# Nanobody edits at an interface with bacterial MutS

The target was the bacterial DNA mismatch repair protein MutS.

Target sequence: MNDRDFEPANPPEEEESLSEPIELPLEDVLDLHAFSPKEVRDLVEDYLQQAYEAGFTQVRIIHGKGKGVQRAMVHAVLAKSPYVRAVETAPVDWGGWGATVVYLKGRGEEK

Starting nanobody, numbered sequentially along the chain: QVQLVESGGGLVQPGRSLRLSCAASGYDVDSYLHAWYRQAPGKQRELVASIGKSRIAFYADSVKGRFTISRDNGKNTVYLQMNSLKPEDTAVYYCNVGVGGYWGQGTQVTVSS

Structure prediction before any mutation:
Amino acid sequence: MNDRDFEPANPPEEEESLSEPIELPLEDVLDLHAFSPKEVRDLVEDYLQQAYEAGFTQVRIIHGKGKGVQRAMVHAVLAKSPYVRAVETAPVDWGGWGATVVYLKGRGEEK
Amino acid sequence: QVQLVESGGGLVQPGRSLRLSCAASGYDVDSYLHAWYRQAPGKQRELVASIGKSRIAFYADSVKGRFTISRDNGKNTVYLQMNSLKPEDTAVYYCNVGVGGYWGQGTQVTVSS
């Protein structure tokens, strides 16, 4: 029975544990499996800028399993991104939309 | 109007630390990705570290484990803590914000014995 008493029994573990920076490798693949949909928009925006600056012309974003919420957020970010030239769905199976291929604009010019 | 003012550079001996600051005005730092870049004489400018709207930081391999990027939204400032400095870290360090965005004038870091 939940007695809504005034005394909190549990210690707070709010944003403090979520405010720490998370280091990710800068590679031509970004795996989103460990991130919530709330984090995806900002993360993908940050990643695209850094991949563009690193000279990648093609990257793959793995948004994978779940209800497709991450996929939808990724595609929304890609549609607005100034670094993106083109986007392709890279289905893994008949209904799988586990990854998206992103073609980036050239950092050092076209070629 | 967007402005970025870097500070904290200087001449230090190898193995020492410096903290660079990038004070931003005209926007909120938590709304955009910020990055530190550096450029040594005769070299192309290269990414050192970035911190985005997320809590995610990216680092160049050459500084990973030694440098830490952070931000203080209350002071509207982005920091680069540089530990265990090496002569190879000598460069002008630039703060950058946004897409194609704004740059500070740079702050010189020189690591020499």
């Amino acid at each position: 029975m939940n007695d809504r008493d005034f005394e909190p029994a549990n210690p707070p573990e709010e944003e403090e544990s979520l405010s720490e920076p998370i280091e990710l490798p800068l590679e031509d693949v970004l795996d989103l499996h460990a991130f919530s949909p709330k984090e995806v928009r900002d993360l993908v925006e940050d990643y695209l800028q850094q991949a563009y600056e690193a000279g990648f012309t093609q990257v793959r974003i793995i948004h994978g399993k779940g209800k497709g919420v991450q996929r939808a957020m990724v595609h929304a970010v890609l549609a607005k991104s100034p670094y993106v030239r083109a986007v392709e769905t890279a289905p893994v199976d008949w209904g799988g939309w586990g990854a998206t291929v992103v073609y980036l604009k050239g950092r050092g010019e076209e070629k | 109007q967007v402005q970025l003012v870097e500070s904290g550079g200087g001449l230090v001996q190898p193995g020492r630390s410096l903290r660079l600051s990038c004070a931003a005005s005209g926007y909120d730092v938590d709304s955009y990705l910020h990055a530190w870049y550096r450029q040594a004489p005769g070299k192309q400018r290269e990414l050192v570290a970035s911190i985005g709207k997320s809590r995610i930081a990216f680092y160049a391999d050459s500084v990973k484990g030694r440098f830490t990027i952070s931000r203080d939204n209350g002071k509207n400032t982005v920091y680069l803590q540089m530990n265990s400095l090496k002569p190879e870290d000598t460069a002008v360090y630039y703060c950058n914000v946004g897409v194609g965005g704004y740059w500070g004038q740079g702050t010189q870091v020189t690591v020499s014995s």

All structures and binding effects described here were predicted by computation, and none was measured in a laboratory.

## CDR2 between the target's helix and strand

The first mutant, S54R/F58L in CDR2, was predicted to bind better than the starting nanobody. S54 had packed against target D42 and hydrogen-bonded to D46, whereas R54 only grazed D46. L58 gave up the phenylalanine's contact with target D46 but kept L24, L26, Y47 and Q50, a largely hydrophobic patch suited to leucine. The pose shifted, moving the binder's framework residue L47 from target Q50 onto L26 and A54. Neither edit could be credited alone, and both entered the parent sequence, the best design so far.

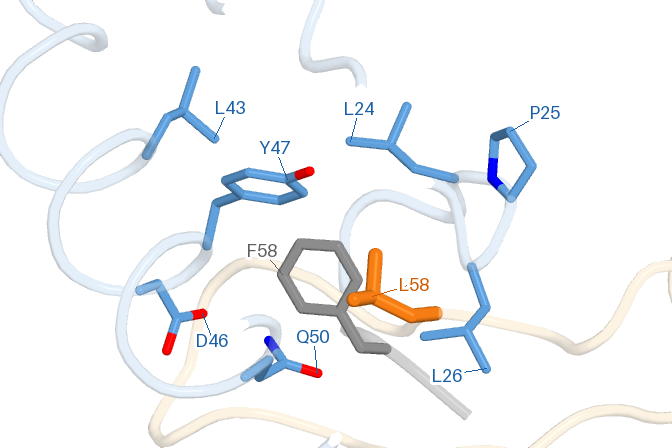
F58L near target L24, L26, Y47 and Q50, with the old side chain gray, the new one orange and target residues blue. Each close-up shows one of several predicted models, with close polar atoms joined by dashes; a bond that most other predictions lack is treated as absent in the text.

S50T/I56F was expected to be a much weaker binder than the parent sequence and was dropped. The binder's S50 had hydrogen-bonded to target Q50, while I56 had packed against target L24, L43 and D46. The mutant had no reliable pose, so crowding by either larger side chain was only a possible explanation.

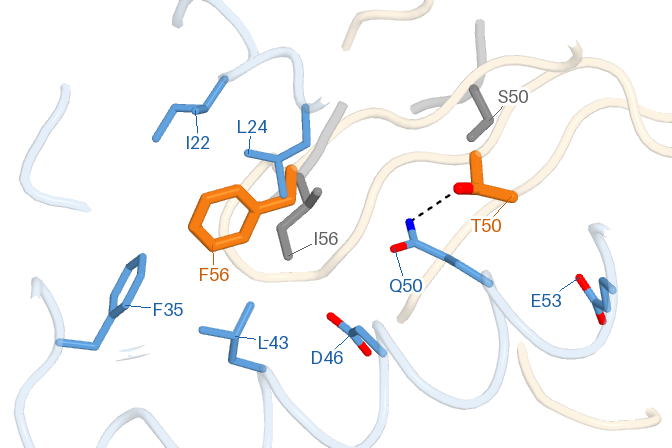
S50T/I56F beside target I22, L24, L43, D46 and Q50.

With I56H/A57L, predicted affinity decreased sharply, and both edits were discarded. Histidine put a polar ring where isoleucine had met the target's leucines. A57 had touched target P21 and formed backbone hydrogen bonds with I22 and L24, pairing with the target's strand. No dependable complex emerged to show which edit was at fault.

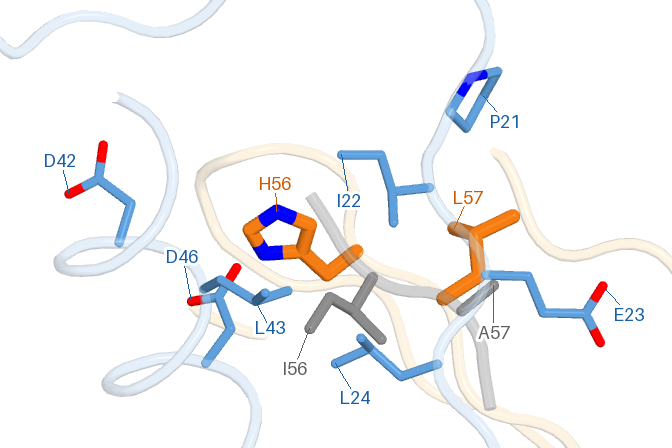
I56H/A57L with target P21, I22, L24 and L43.

I51P/R54I was a far poorer predicted binder and was not kept. I51 had rested on target P21, and R54 had lightly touched target D46. The mutant could not be placed with confidence. Proline may have distorted the start of CDR2, or isoleucine may have suited the acidic surroundings poorly.

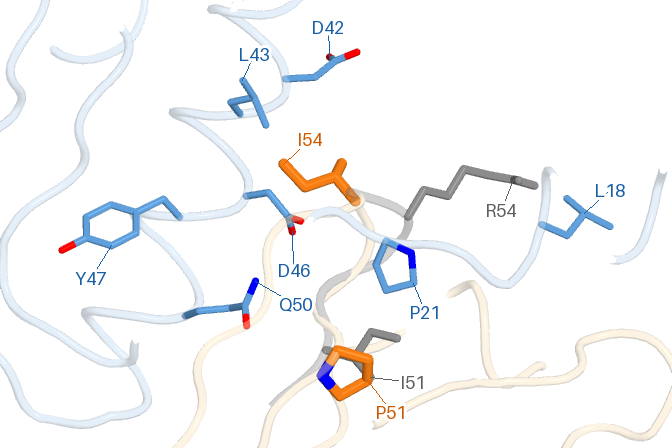
R54I/I51P laid onto the parent's pose, near target P21, D42 and D46.

The pair S50A/R54N was expected to hurt considerably, leaving the parent sequence unchanged. Alanine lacked the hydroxyl with which the binder's S50 could bond to target Q50, and asparagine removed a positive charge near target D46. Either loss could have mattered, and the modelled pose was too uncertain to interpret.

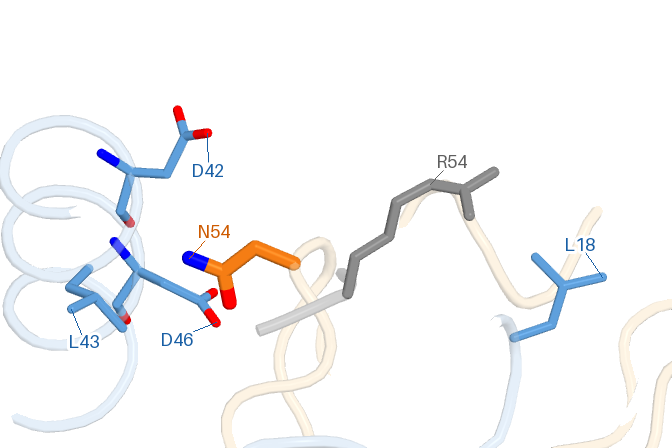
R54N laid onto the parent's pose, beside target D42, L43 and D46.

Predicted affinity increased with the single edit R55G. R55 had interacted through its backbone, bonding to target I22 and D46, and glycine retained the bond to D46. Its neighbors gained contacts, with R54 packing against target E45 and I56 against target I22. Glycine's flexibility may have let the loop settle closer to the target. The edit joined the parent sequence.

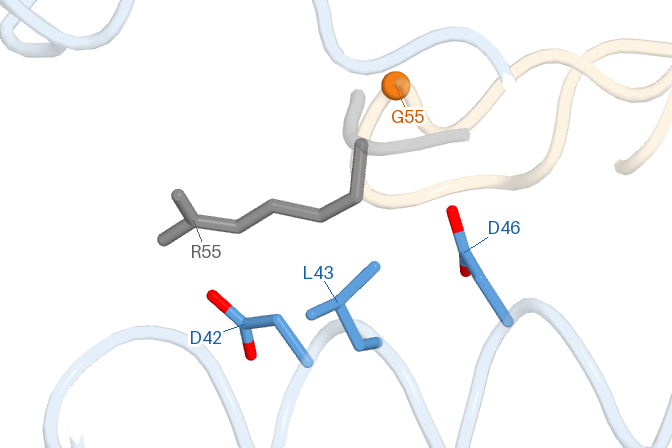
R55G next to target D42, L43 and D46.

S50G was predicted to bind much worse and was rejected. Serine had both packed against and hydrogen-bonded to target Q50, and without its side chain no credible pose was found. Because this edit stood alone, it showed that position 50 was sensitive in its own right, perhaps through the lost hydroxyl or a looser backbone.

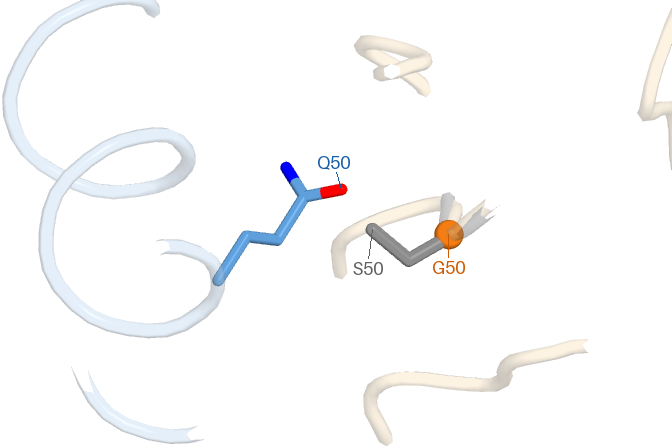
S50G laid onto the parent's pose, opposite target Q50.

The I56L mutant was expected to be a much stronger binder. Leucine kept the isoleucine's packing against target I22, L24, L43 and D46 and also reached Y47, although a backbone hydrogen bond to target Q50 was lost. The neighboring A57 gained contact with target E23. Leucine branches one carbon farther from the backbone than isoleucine, which probably fitted the hydrophobic pocket between the target's strand and helix more closely. I56L was carried forward.

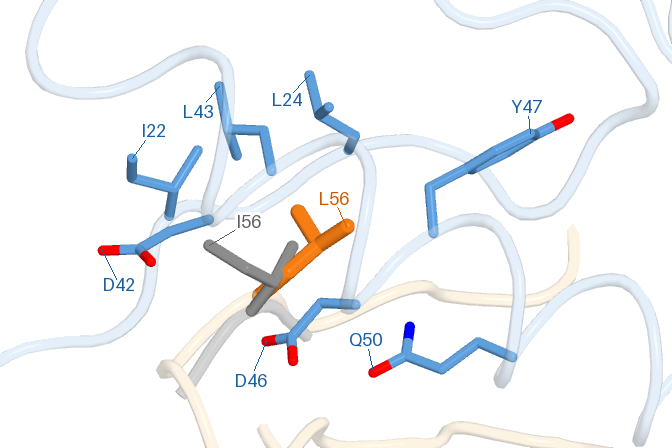
I56L among target I22, L24, L43, D46 and Y47.

S50Y/Y59F was expected to hurt badly and was set aside. A large ring replaced the small serine facing target Q50, while phenylalanine removed the hydroxyl from Y59, which had hydrogen-bonded to target E23. The mutant yielded no trustworthy pose. The earlier S50G result made position 50 a suspect, but did not clear Y59F.

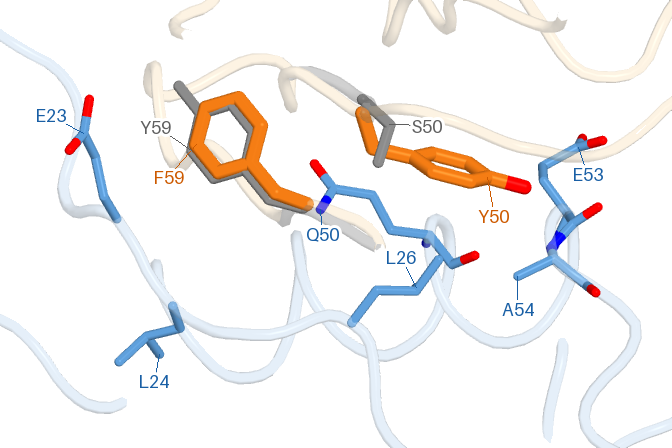
Y59F/S50Y laid onto the parent's pose, with target E23, L24, L26 and Q50.

## CDR1 and the strand pairing

L33T, in CDR1, left predicted affinity about the same. Leucine had packed against target Q49 and Q50 on the helix, while threonine hydrogen-bonded to Q49 instead. Elsewhere, the binder's L58 lost contact with target Y47. The new polar interaction may simply have offset the lost packing, and the parent sequence kept L33.

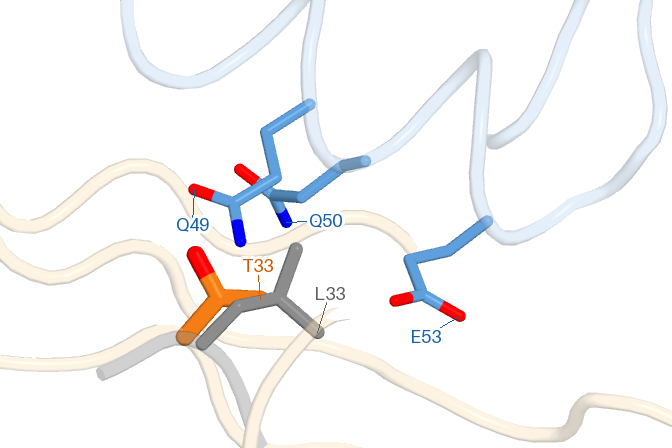
L33T facing target Q49, Q50 and E53.

The L33F/A57I mutant was predicted to bind about as well as the parent sequence and was not adopted. F33 added target E53 to the leucine's contacts. I57 preserved the backbone bonds to target I22 and L24 but lost P21. As the pose shifted, the binder's V2 and Y32 met target F6, while Y59 lost its hydrogen bond to target E23. The strand pairing evidently tolerated a larger side chain at position 57, at least in this combination.

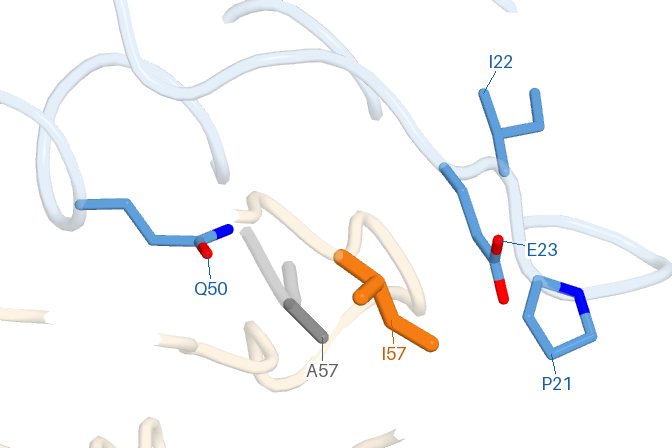
A57I alongside target P21, I22 and E23.

Y59P made a far poorer predicted binder and was discarded. Y59 had hydrogen-bonded to target E23 and paired its backbone with target L24 and L26. Proline still touched E23 and bonded to L26, but the hydrogen bonds to E23 and L24 disappeared and the pose moved. Proline has no backbone NH to donate, so it probably interrupted the pairing between the two strands.

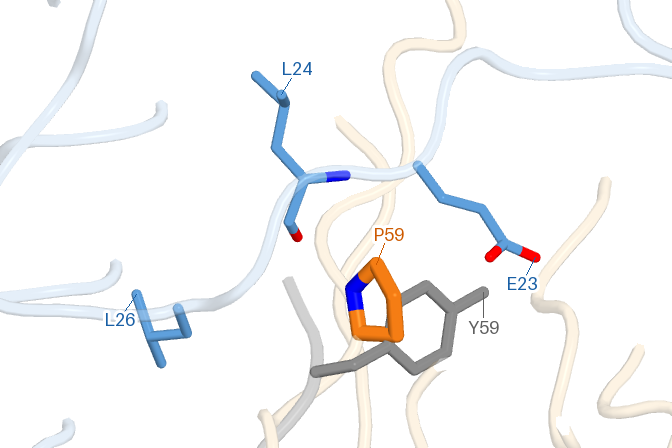
Y59P against target E23, L24 and L26.

## The face of the target's helix

Predicted affinity decreased steeply with G52H, so the glycine stayed. The backbone of G52 had hydrogen-bonded to target Q50, placing it close to the helix. The histidine mutant had no convincing pose. There may have been no room for a ring, or the loop may have needed a conformation that glycine adopts more easily.

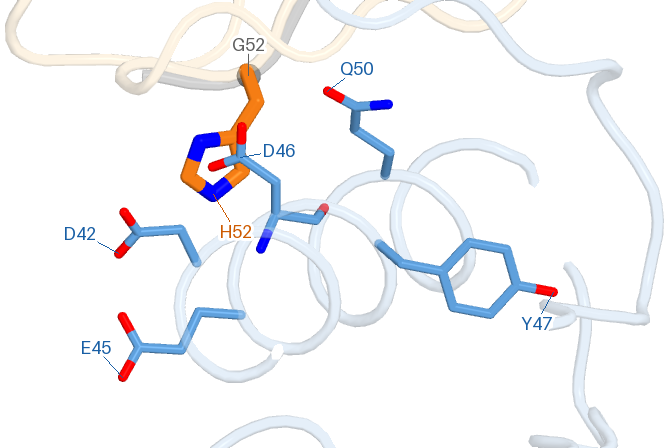
G52H laid onto the parent's pose, near target D46, Y47 and Q50.

R54Y was expected neither to help nor to hurt appreciably. By this stage R54 formed salt bridges with target D42 and E45. Tyrosine lost both, yet kept the packing against D42, E45 and D46 and the backbone bond to D46. The charge therefore seemed dispensable, plausibly because salt bridges at a protein surface compete with water. The parent sequence retained R54.

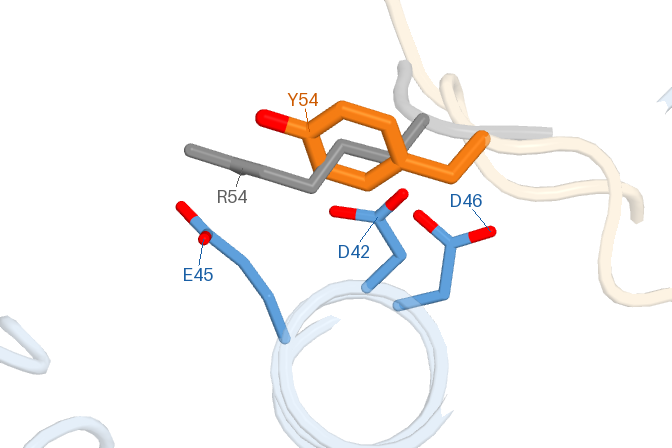
R54Y over target D42, E45 and D46.

On its own, L33F was an equally good predicted binder and was not taken up. The ring kept the leucine's contacts with target Q49 and Q50 and extended to E53, without apparent benefit. Together with L33T, this suggested that position 33 lay at a forgiving edge of the interface.

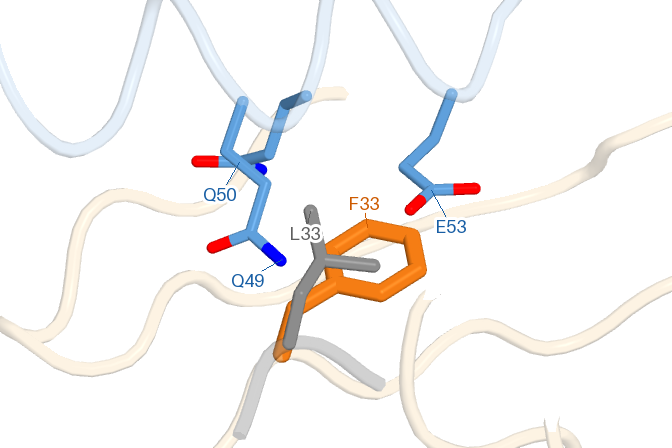
L33F beside target Q49, Q50 and E53.

## The hydrophobic surface between helix and strand

L58Y was predicted to bind far worse, and the parent sequence kept its leucine. L58 had packed against target L24, L26, Y47 and Q50, but tyrosine held only L26 and picked up target A54. The pose shifted, and the binder's L47 lost its contacts with target L26 and A54. A salt bridge gained between the binder's K53 and target D42 did not compensate. Since phenylalanine had reached this patch in the starting design, the added hydroxyl may have been as much of a problem as the ring's size.

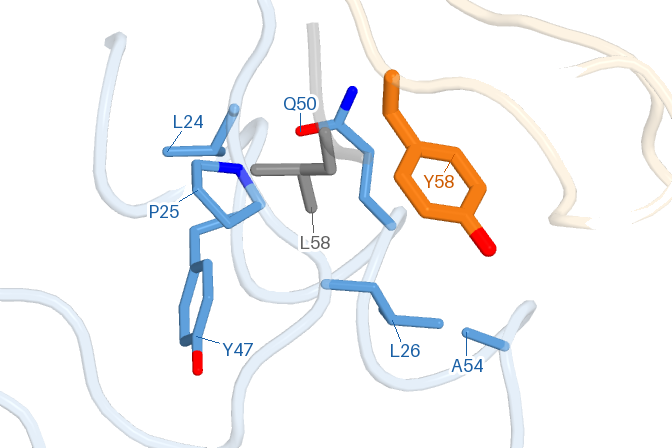
L58Y with target L24, L26, Y47, Q50 and A54.

The L56F mutant was expected to be a much weaker binder and was rejected. Leucine had nestled among target I22, L24, L43, D46 and Y47, whereas phenylalanine gave no reliable pose. The pocket seemed to accept a branched aliphatic side chain but not a rigid ring, consistent with the earlier mutants containing I56F and I56H.

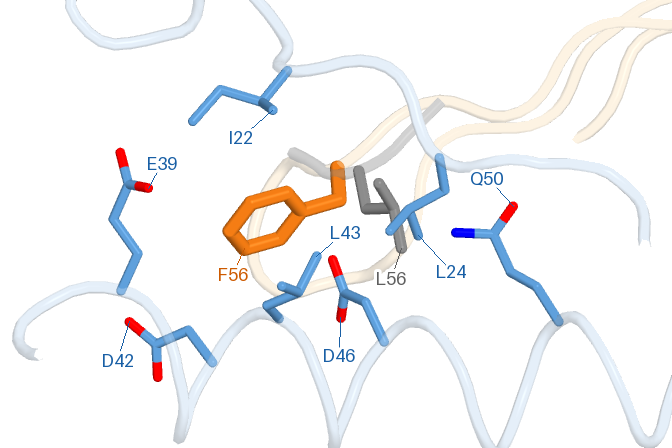
L56F amid target I22, L24, L43 and D46.

## What the target asks of a binder

The best design carried S54R, R55G, I56L and F58L. It had a confidently modelled interface and was predicted to bind far better than the starting nanobody.

Final sequence: QVQLVESGGGLVQPGRSLRLSCAASGYDVDSYLHAWYRQAPGKQRELVASIGKRGLALYADSVKGRFTISRDNGKNTVYLQMNSLKPEDTAVYYCNVGVGGYWGQGTQVTVSS

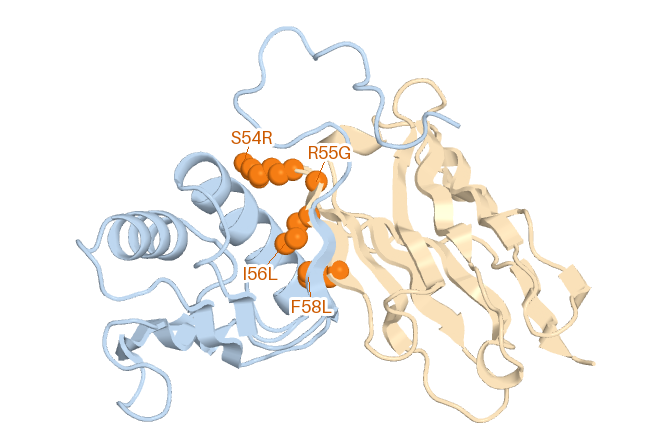
The final complex, with the target pale blue, the binder pale orange and side chains that differ from the start shown as orange spheres.

The predictions favored an interface carried mainly by CDR2, lying between the target's I22–L26 strand and its D42–A54 helix. Leucine suited both binder position 56, in the pocket lined by target I22, L24, L43 and Y47, and position 58, against target L24, L26 and Y47. Binder positions 57 and 59 supplied backbone hydrogen bonds to the strand, with Y59 also engaging target E23.

Close to the helix, the predictions favored small binder residues: serine at 50 and glycine at 52, both bonding to target Q50, and glycine at 55, beside target D46. There was more freedom at position 54, where arginine and tyrosine served equally, and at 33, which accepted leucine, threonine or phenylalanine.

The changes to avoid, by these predictions, were a ring at 52 or 56, tyrosine at 58, proline at 59 and loss of the serine at 50. Overall, close aliphatic packing and intact backbone pairing appeared to matter more than added bulk or salt bridges.